Engineer: The target is a PIN family protein from Euzebyaceae, the toxin component of a toxin-antitoxin system.

Target sequence: MAEFLVDRSLGRHVVPNAVRAQGHTVHTLWSVYGDAEQDLADTEFLGDAGRHGWAVLTGDMRIRRVAHELAVVEAEGVRMFALPRGHLRGVEQAARFVDNLPAILRACDRPGPYIYAVLRDRIERRWP

Starting nanobody (VHH): EVQLVESGGGLVQAGGSLRLSCVASGITSISVFMAWYRQPPGNERDWVATIYNDRTNYADSVKGRFTVSRDNAKNTLYLQMNSLEPEDTATYYCWDLVREIWGQGTLVTVSS

Computed backbone of the complex, before any changes:
Amino acid sequence: MAEFLVDRSLGRHVVPNAVRAQGHTVHTLWSVYGDAEQDLADTEFLGDAGRHGWAVLTGDMRIRRVAHELAVVEAEGVRMFALPRGHLRGVEQAARFVDNLPAILRACDRPGPYIYAVLRDRIERRWP
Amino acid sequence: EVQLVESGGGLVQAGGSLRLSCVASGITSISVFMAWYRQPPGNERDWVATIYNDRTNYADSVKGRFTVSRDNAKNTLYLQMNSLEPEDTATYYCWDLVREIWGQGTLVTVSS
């Protein structure tokens, strides 16, 4: 029942496919913005995610260190779920999200803003 | 070349059971993420079930009636369909969601 936006770091194939095959709507930057996604600032898609109520899935935690992007997460109430390590690849990334999807969905019952780390067997709030 | 071939479809009375098989060739093992979809006549393809290793998930409309399973030694994915209803009438497809390969489909018709 949740709607997700998968960012560029997770690709447009295995992770979106795996979450869709759990019965959820999943957008990719390419599906929403097409060719324009190459030039899209992160603040633009974060703003759109907040306005559409899309929970954001991302492949790393670096947004916590980018002040102007974090400000958008805060201002738009973005619900974000991030892999804490950036070296996982497609199938492993998908497994992390699928394994934790029940917890992600429970967290999504609460309004943002927040950023959770998606670990092997649990999620942990890392911001605020 | 990797191919997926479904079988086991057919005509069955409401309340009956069928077991669908999806056999993969051209690979040593099927992907860790496999799914079943179905396309009712005149409708879009709908998600039915997903298997990830030993973990399964089902669409609400089939939960409790359908069971997905796999036999890695035979490179085969199964869908056990029990308590079939006319609304289950569809062409059923297996999908390797990692390789993004669909099977050709097998028709299931459930009569009242």

Numbering runs sequentially along each chain, with no antibody scheme. Where is the site?

Analyst: It is mostly helical, spanning target residues from H13 to G23 and from V91 to D99. The structures and binding changes all come from a model's assessment of each variant's interface, so they are computed rather than measured.

Engineer: What's the binding outcome of V32P/V98N in the nanobody?

Analyst: A large predicted reduction. Binder V32 in CDR1 grazes target V91, and binder V98 in CDR3 packs against it. The candidate has no reliable pose. Proline may distort the loop, or asparagine may suit that nonpolar contact poorly.

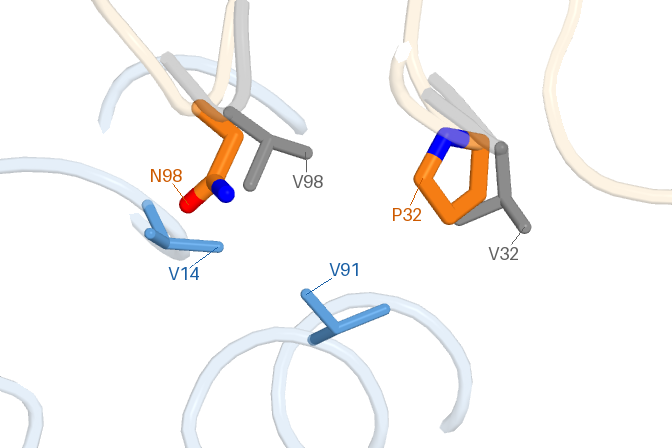
V32P/V98N near target V14 and V91, with old side chains gray, new ones orange and target residues blue. Dashes in these pictures mark polar contacts in a single prediction; the discussion ignores those that don't recur across predictions.

Engineer: Give me a call on L97F: keep, cut, or indifferent?

Analyst: Cut; predicted binding worsens sharply. In CDR3, L97 rests against target N17 and A18, and its backbone hydrogen-bonds to N17. Phenylalanine leaves the placement uncertain, perhaps because its ring is too bulky.

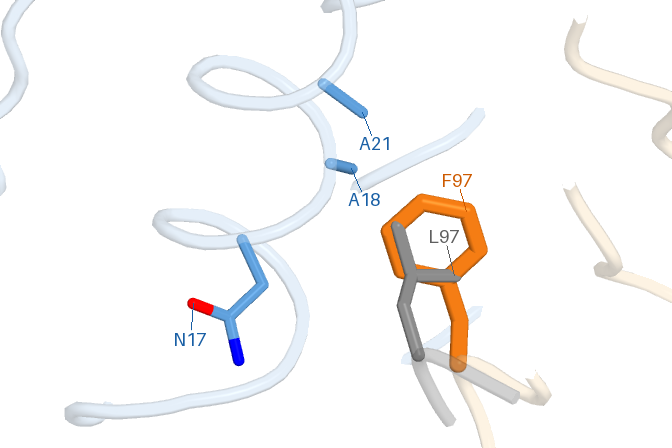
L97F beside target N17, A18 and A21.

Engineer: Sort N53D into one of three bins: stronger binder, weaker binder, or no change.

Analyst: Stronger binder, as predicted, so N53D enters the running best. Neither residue at this CDR2 position touches the target steadily, and the contacts don't explain the gain.

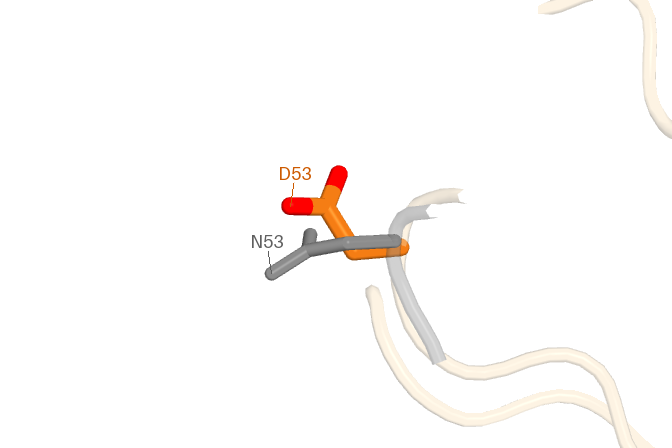
N53D, with no target residue close enough to draw.

Engineer: What does L97V/R99K do to binding?

Analyst: It reduces predicted binding. Valine keeps leucine's backbone bond to target N17 and its packing on N17 and A18, while binder position 99, also in CDR3, has no stable contact either way. Valine may fill the space less well, but either substitution could be responsible.

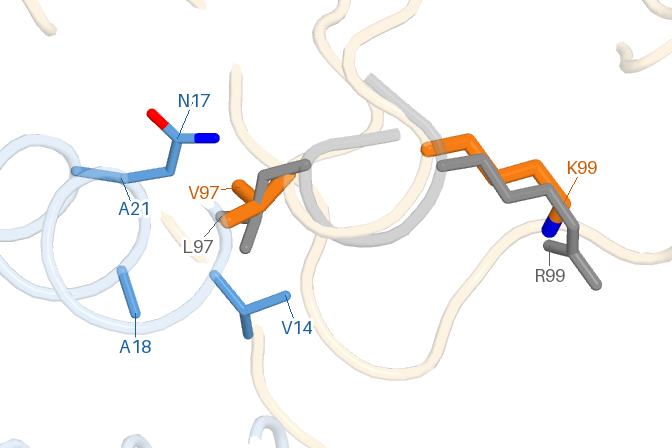
L97V/R99K with target V14, N17, A18 and A21.

Engineer: Keep, cut, or indifferent on I30L/F33W?

Analyst: Indifferent; modelled binding is about flat, so neither is carried forward. In CDR1, position 30 makes no steady contact, while F33 lies against target A18, V91, A94 and V98. Tryptophan keeps these and adds target A95. Other contacts appear too, including a hydrogen bond from binder Y52 to target D99, without evident benefit.

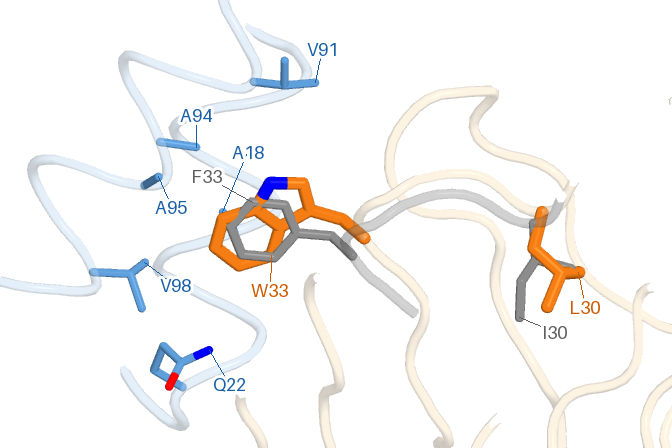
I30L/F33W with target A18, V91, A94, A95 and V98.

Engineer: Which bin for R55T: stronger, weaker, or no change?

Analyst: Much weaker, by prediction. R55 in CDR2 forms a salt bridge with target D99. Short, neutral threonine cannot replace that, which may be why no convincing pose emerges.

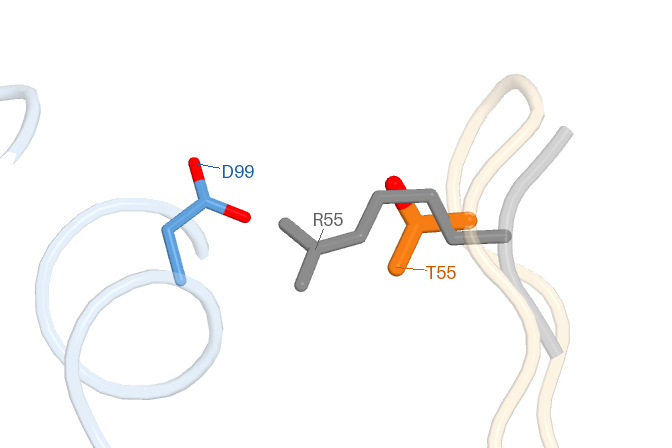
R55T beside target D99.

Engineer: What's the outcome of V98L in the binder?

Analyst: A large predicted reduction. Valine's packing against target V91 gives way to an uncertain pose. Leucine is also nonpolar, so length and branching probably matter here.

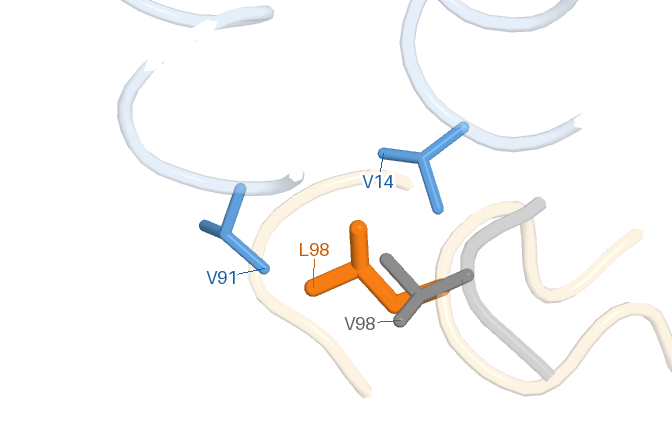
Binder V98L near target V14 and V91.

Engineer: Your call on S29F/R55K?

Analyst: Keep; predicted binding improves, and both join N53D in the running best. Lysine preserves the salt bridge to target D99, and binder Y52 gains a hydrogen bond to that same residue. Position 29 in CDR1 has no steady contact before or after. Lysine may let the tyrosine settle closer, but neither substitution can be credited alone.

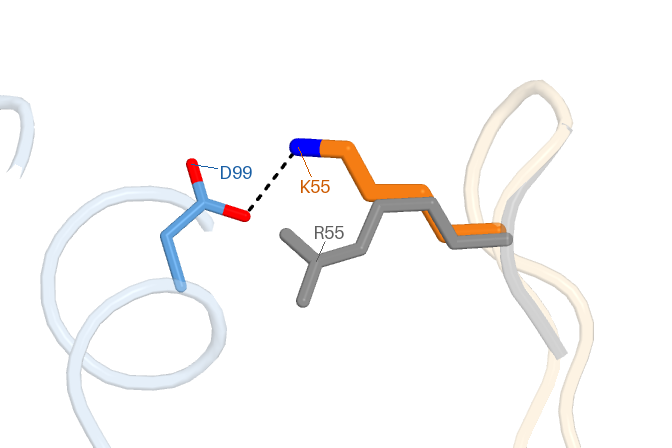
R55K beside target D99.

Engineer: Sort F33E/Y52S: stronger, weaker, or no change?

Analyst: Far weaker in the prediction, with no dependable pose. Binder F33 covers a nonpolar patch, and Y52 in CDR2 packs against target A95, V98 and D99. Glutamate would put charge on that patch, and serine lacks tyrosine's reach, so both plausibly hurt.

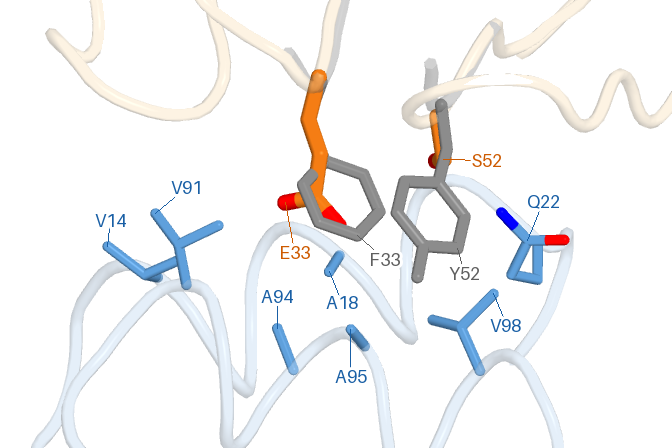
F33E/Y52S laid onto the earlier design's pose, near target A18, V91, A94, A95 and V98.

Engineer: How does binding respond to W95H?

Analyst: With a large predicted drop. Binder W95 in CDR3 leans on target N17, and the histidine candidate cannot be placed confidently. Its smaller, more polar ring probably offers too little packing surface.

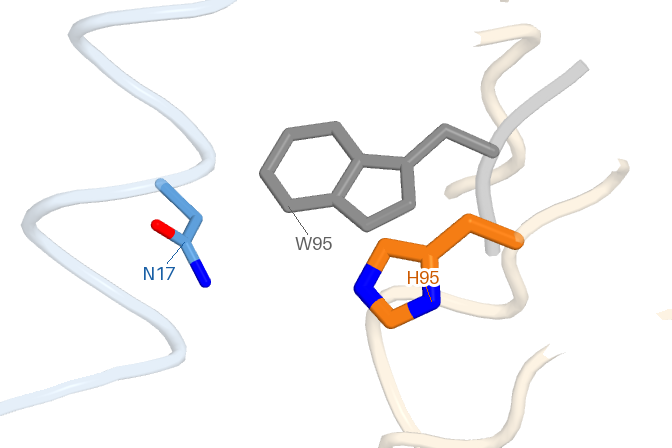
W95H beside target N17.

Engineer: T50V: keep, cut, or indifferent?

Analyst: Cut; computed binding worsens greatly. T50 in CDR2 packs against target A21 and hydrogen-bonds to its backbone. Valine keeps the packing but loses the bond, and binder V98 loses a contact with target V14. Since valine is nearly threonine's size, the missing hydroxyl is the likely cause.

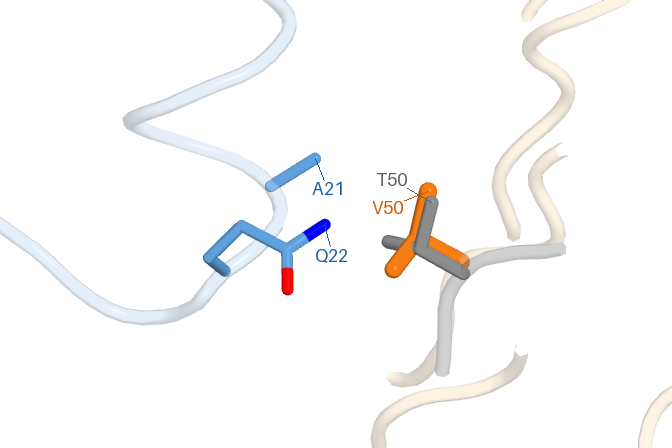
T50V beside target A21 and Q22.

Engineer: Which bin takes F33I/Y52I?

Analyst: Much weaker binder, as modelled, with no trustworthy pose. Isoleucines remain hydrophobic but give up the flat rings lying on the target helices and Y52's bond to target D99. Hydrophobicity alone seems insufficient for this pair.

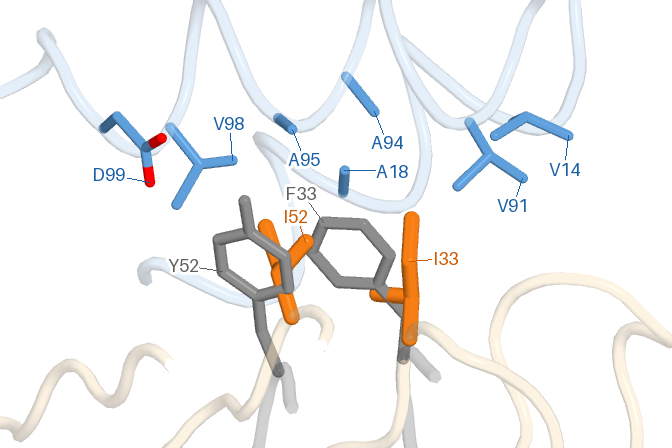
F33I/Y52I with target A18, V91, A94, A95, V98 and D99.

Engineer: What's the binding outcome of L97R/V98L?

Analyst: A large predicted reduction. The original CDR3 pair packs against target V14, N17, A18 and V91, whereas the candidate's pose is unresolved. V98L already fares badly alone, so any added cost of arginine's length and charge is unclear.

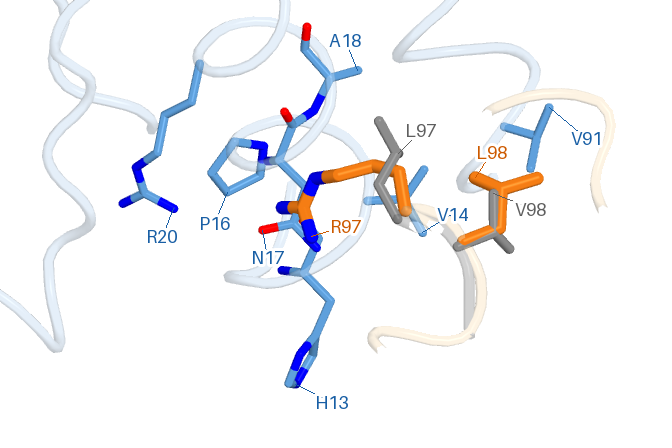
L97R/V98L laid onto the earlier design's pose, near target V14, N17, A18, R20 and V91.

Engineer: Give me a call on V32W.

Analyst: Cut; expected binding worsens. Where valine only brushes target V91, tryptophan packs against V91 and A95. However, binder T50 loses its packing on target A21, and binder V98 loses target V14 and V91. The big ring may push the rest of the interface out of position.

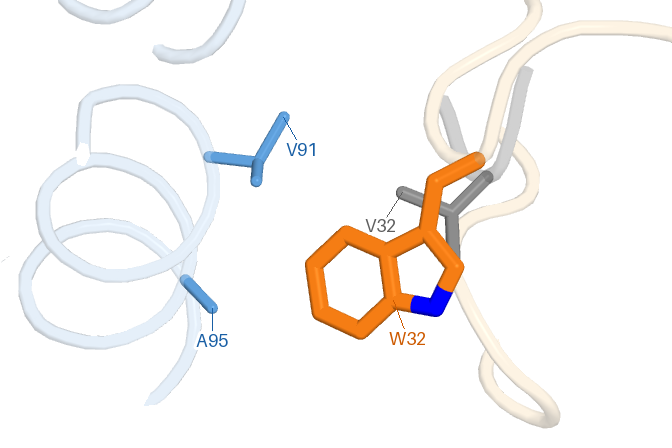
V32W beside target V91 and A95.

Engineer: Stronger, weaker, or unchanged with F33L?

Analyst: Far weaker, by prediction. Phenylalanine spans target A18, V91, A94 and V98, while leucine yields no reliable placement. This isolates binder position 33 and suggests that bridging the helices takes a broad aromatic ring.

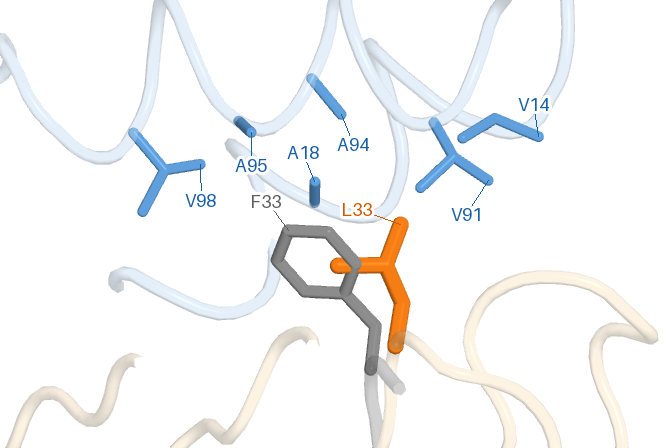
F33L among target A18, V91, A94 and V98.

Engineer: What happens to binding with V32D/L97V?

Analyst: A predicted reduction. Aspartate loses the light touch on target V91, and binder V98 loses target V14, though V97 retains leucine's contacts. Both candidates carrying L97V decline, which casts suspicion on it without isolating it.

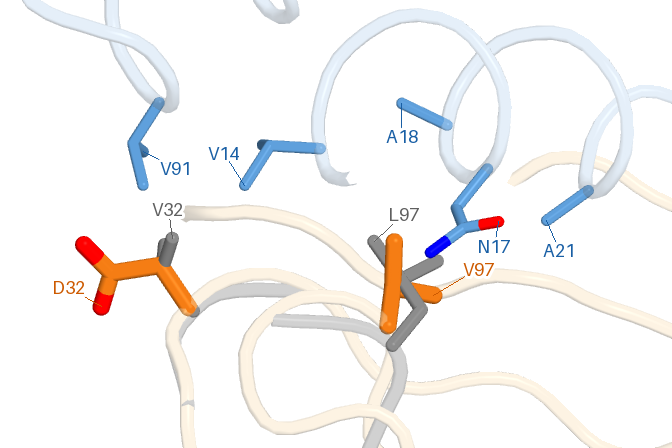
V32D/L97V with target V14, N17, A18 and V91.

Engineer: Keep, cut, or indifferent on T50F?

Analyst: Cut; modelled binding falls steeply, and the pose becomes uncertain. Phenylalanine cannot make threonine's hydrogen bond to the backbone of target A21, and probably crowds that spot too.

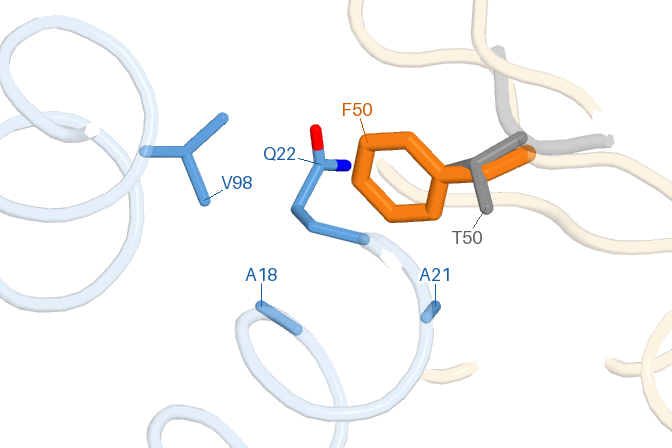
T50F near target A18, A21, Q22 and V98.

Engineer: Sort Y52K into its bin.

Analyst: Much weaker predicted binder, with no credible pose. Lysine could in principle pair with target D99, but that apparently cannot replace tyrosine's hydrogen bond and its ring packing over target A95 and V98.

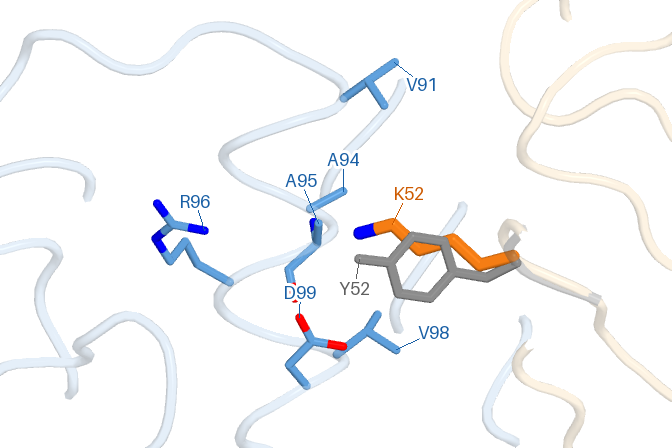
Y52K laid onto the earlier design's pose, near target A95, V98 and D99.

Engineer: Which design is best overall?

Analyst: The one carrying S29F/N53D/R55K. It is predicted to bind far better than the start, with moderate confidence in its interface.

Final sequence: EVQLVESGGGLVQAGGSLRLSCVASGITFISVFMAWYRQPPGNERDWVATIYDDKTNYADSVKGRFTVSRDNAKNTLYLQMNSLEPEDTATYYCWDLVREIWGQGTLVTVSS

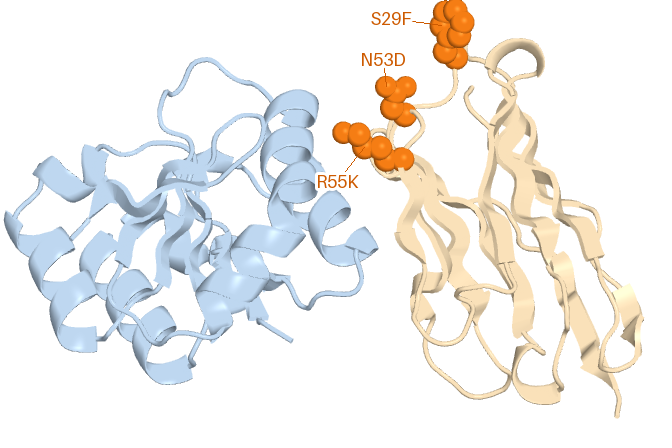
The whole final complex, with the target pale blue, the binder pale orange and the S29F/N53D/R55K side chains as orange spheres.

Engineer: What does this target want from a binder?

Analyst: The predictions favor an aromatic ring at binder position 33, over the nonpolar patch between the helices: phenylalanine, with tryptophan apparently tolerated. Around target D99, they favor tyrosine at binder 52 and a positive charge at 55. Position 50 appears to need threonine's small size and hydroxyl for the backbone of target A21.

In CDR3, they favor W95, L97 and V98 as they are, fitted against target V14, N17, A18 and V91. Binder W47, N57 and E100 supply further hydrogen bonds, though no candidate varies them. Binder D53 helps without steady contact, and F29's own contribution is unknown.

The predictions argue against removing rings at binder 33 and 52, shrinking 95, neutralizing 55, or adding bulk at 32, 50, 97 or 98. Even swapping one nonpolar side chain for another can be costly here, and a new contact may come at the expense of existing ones.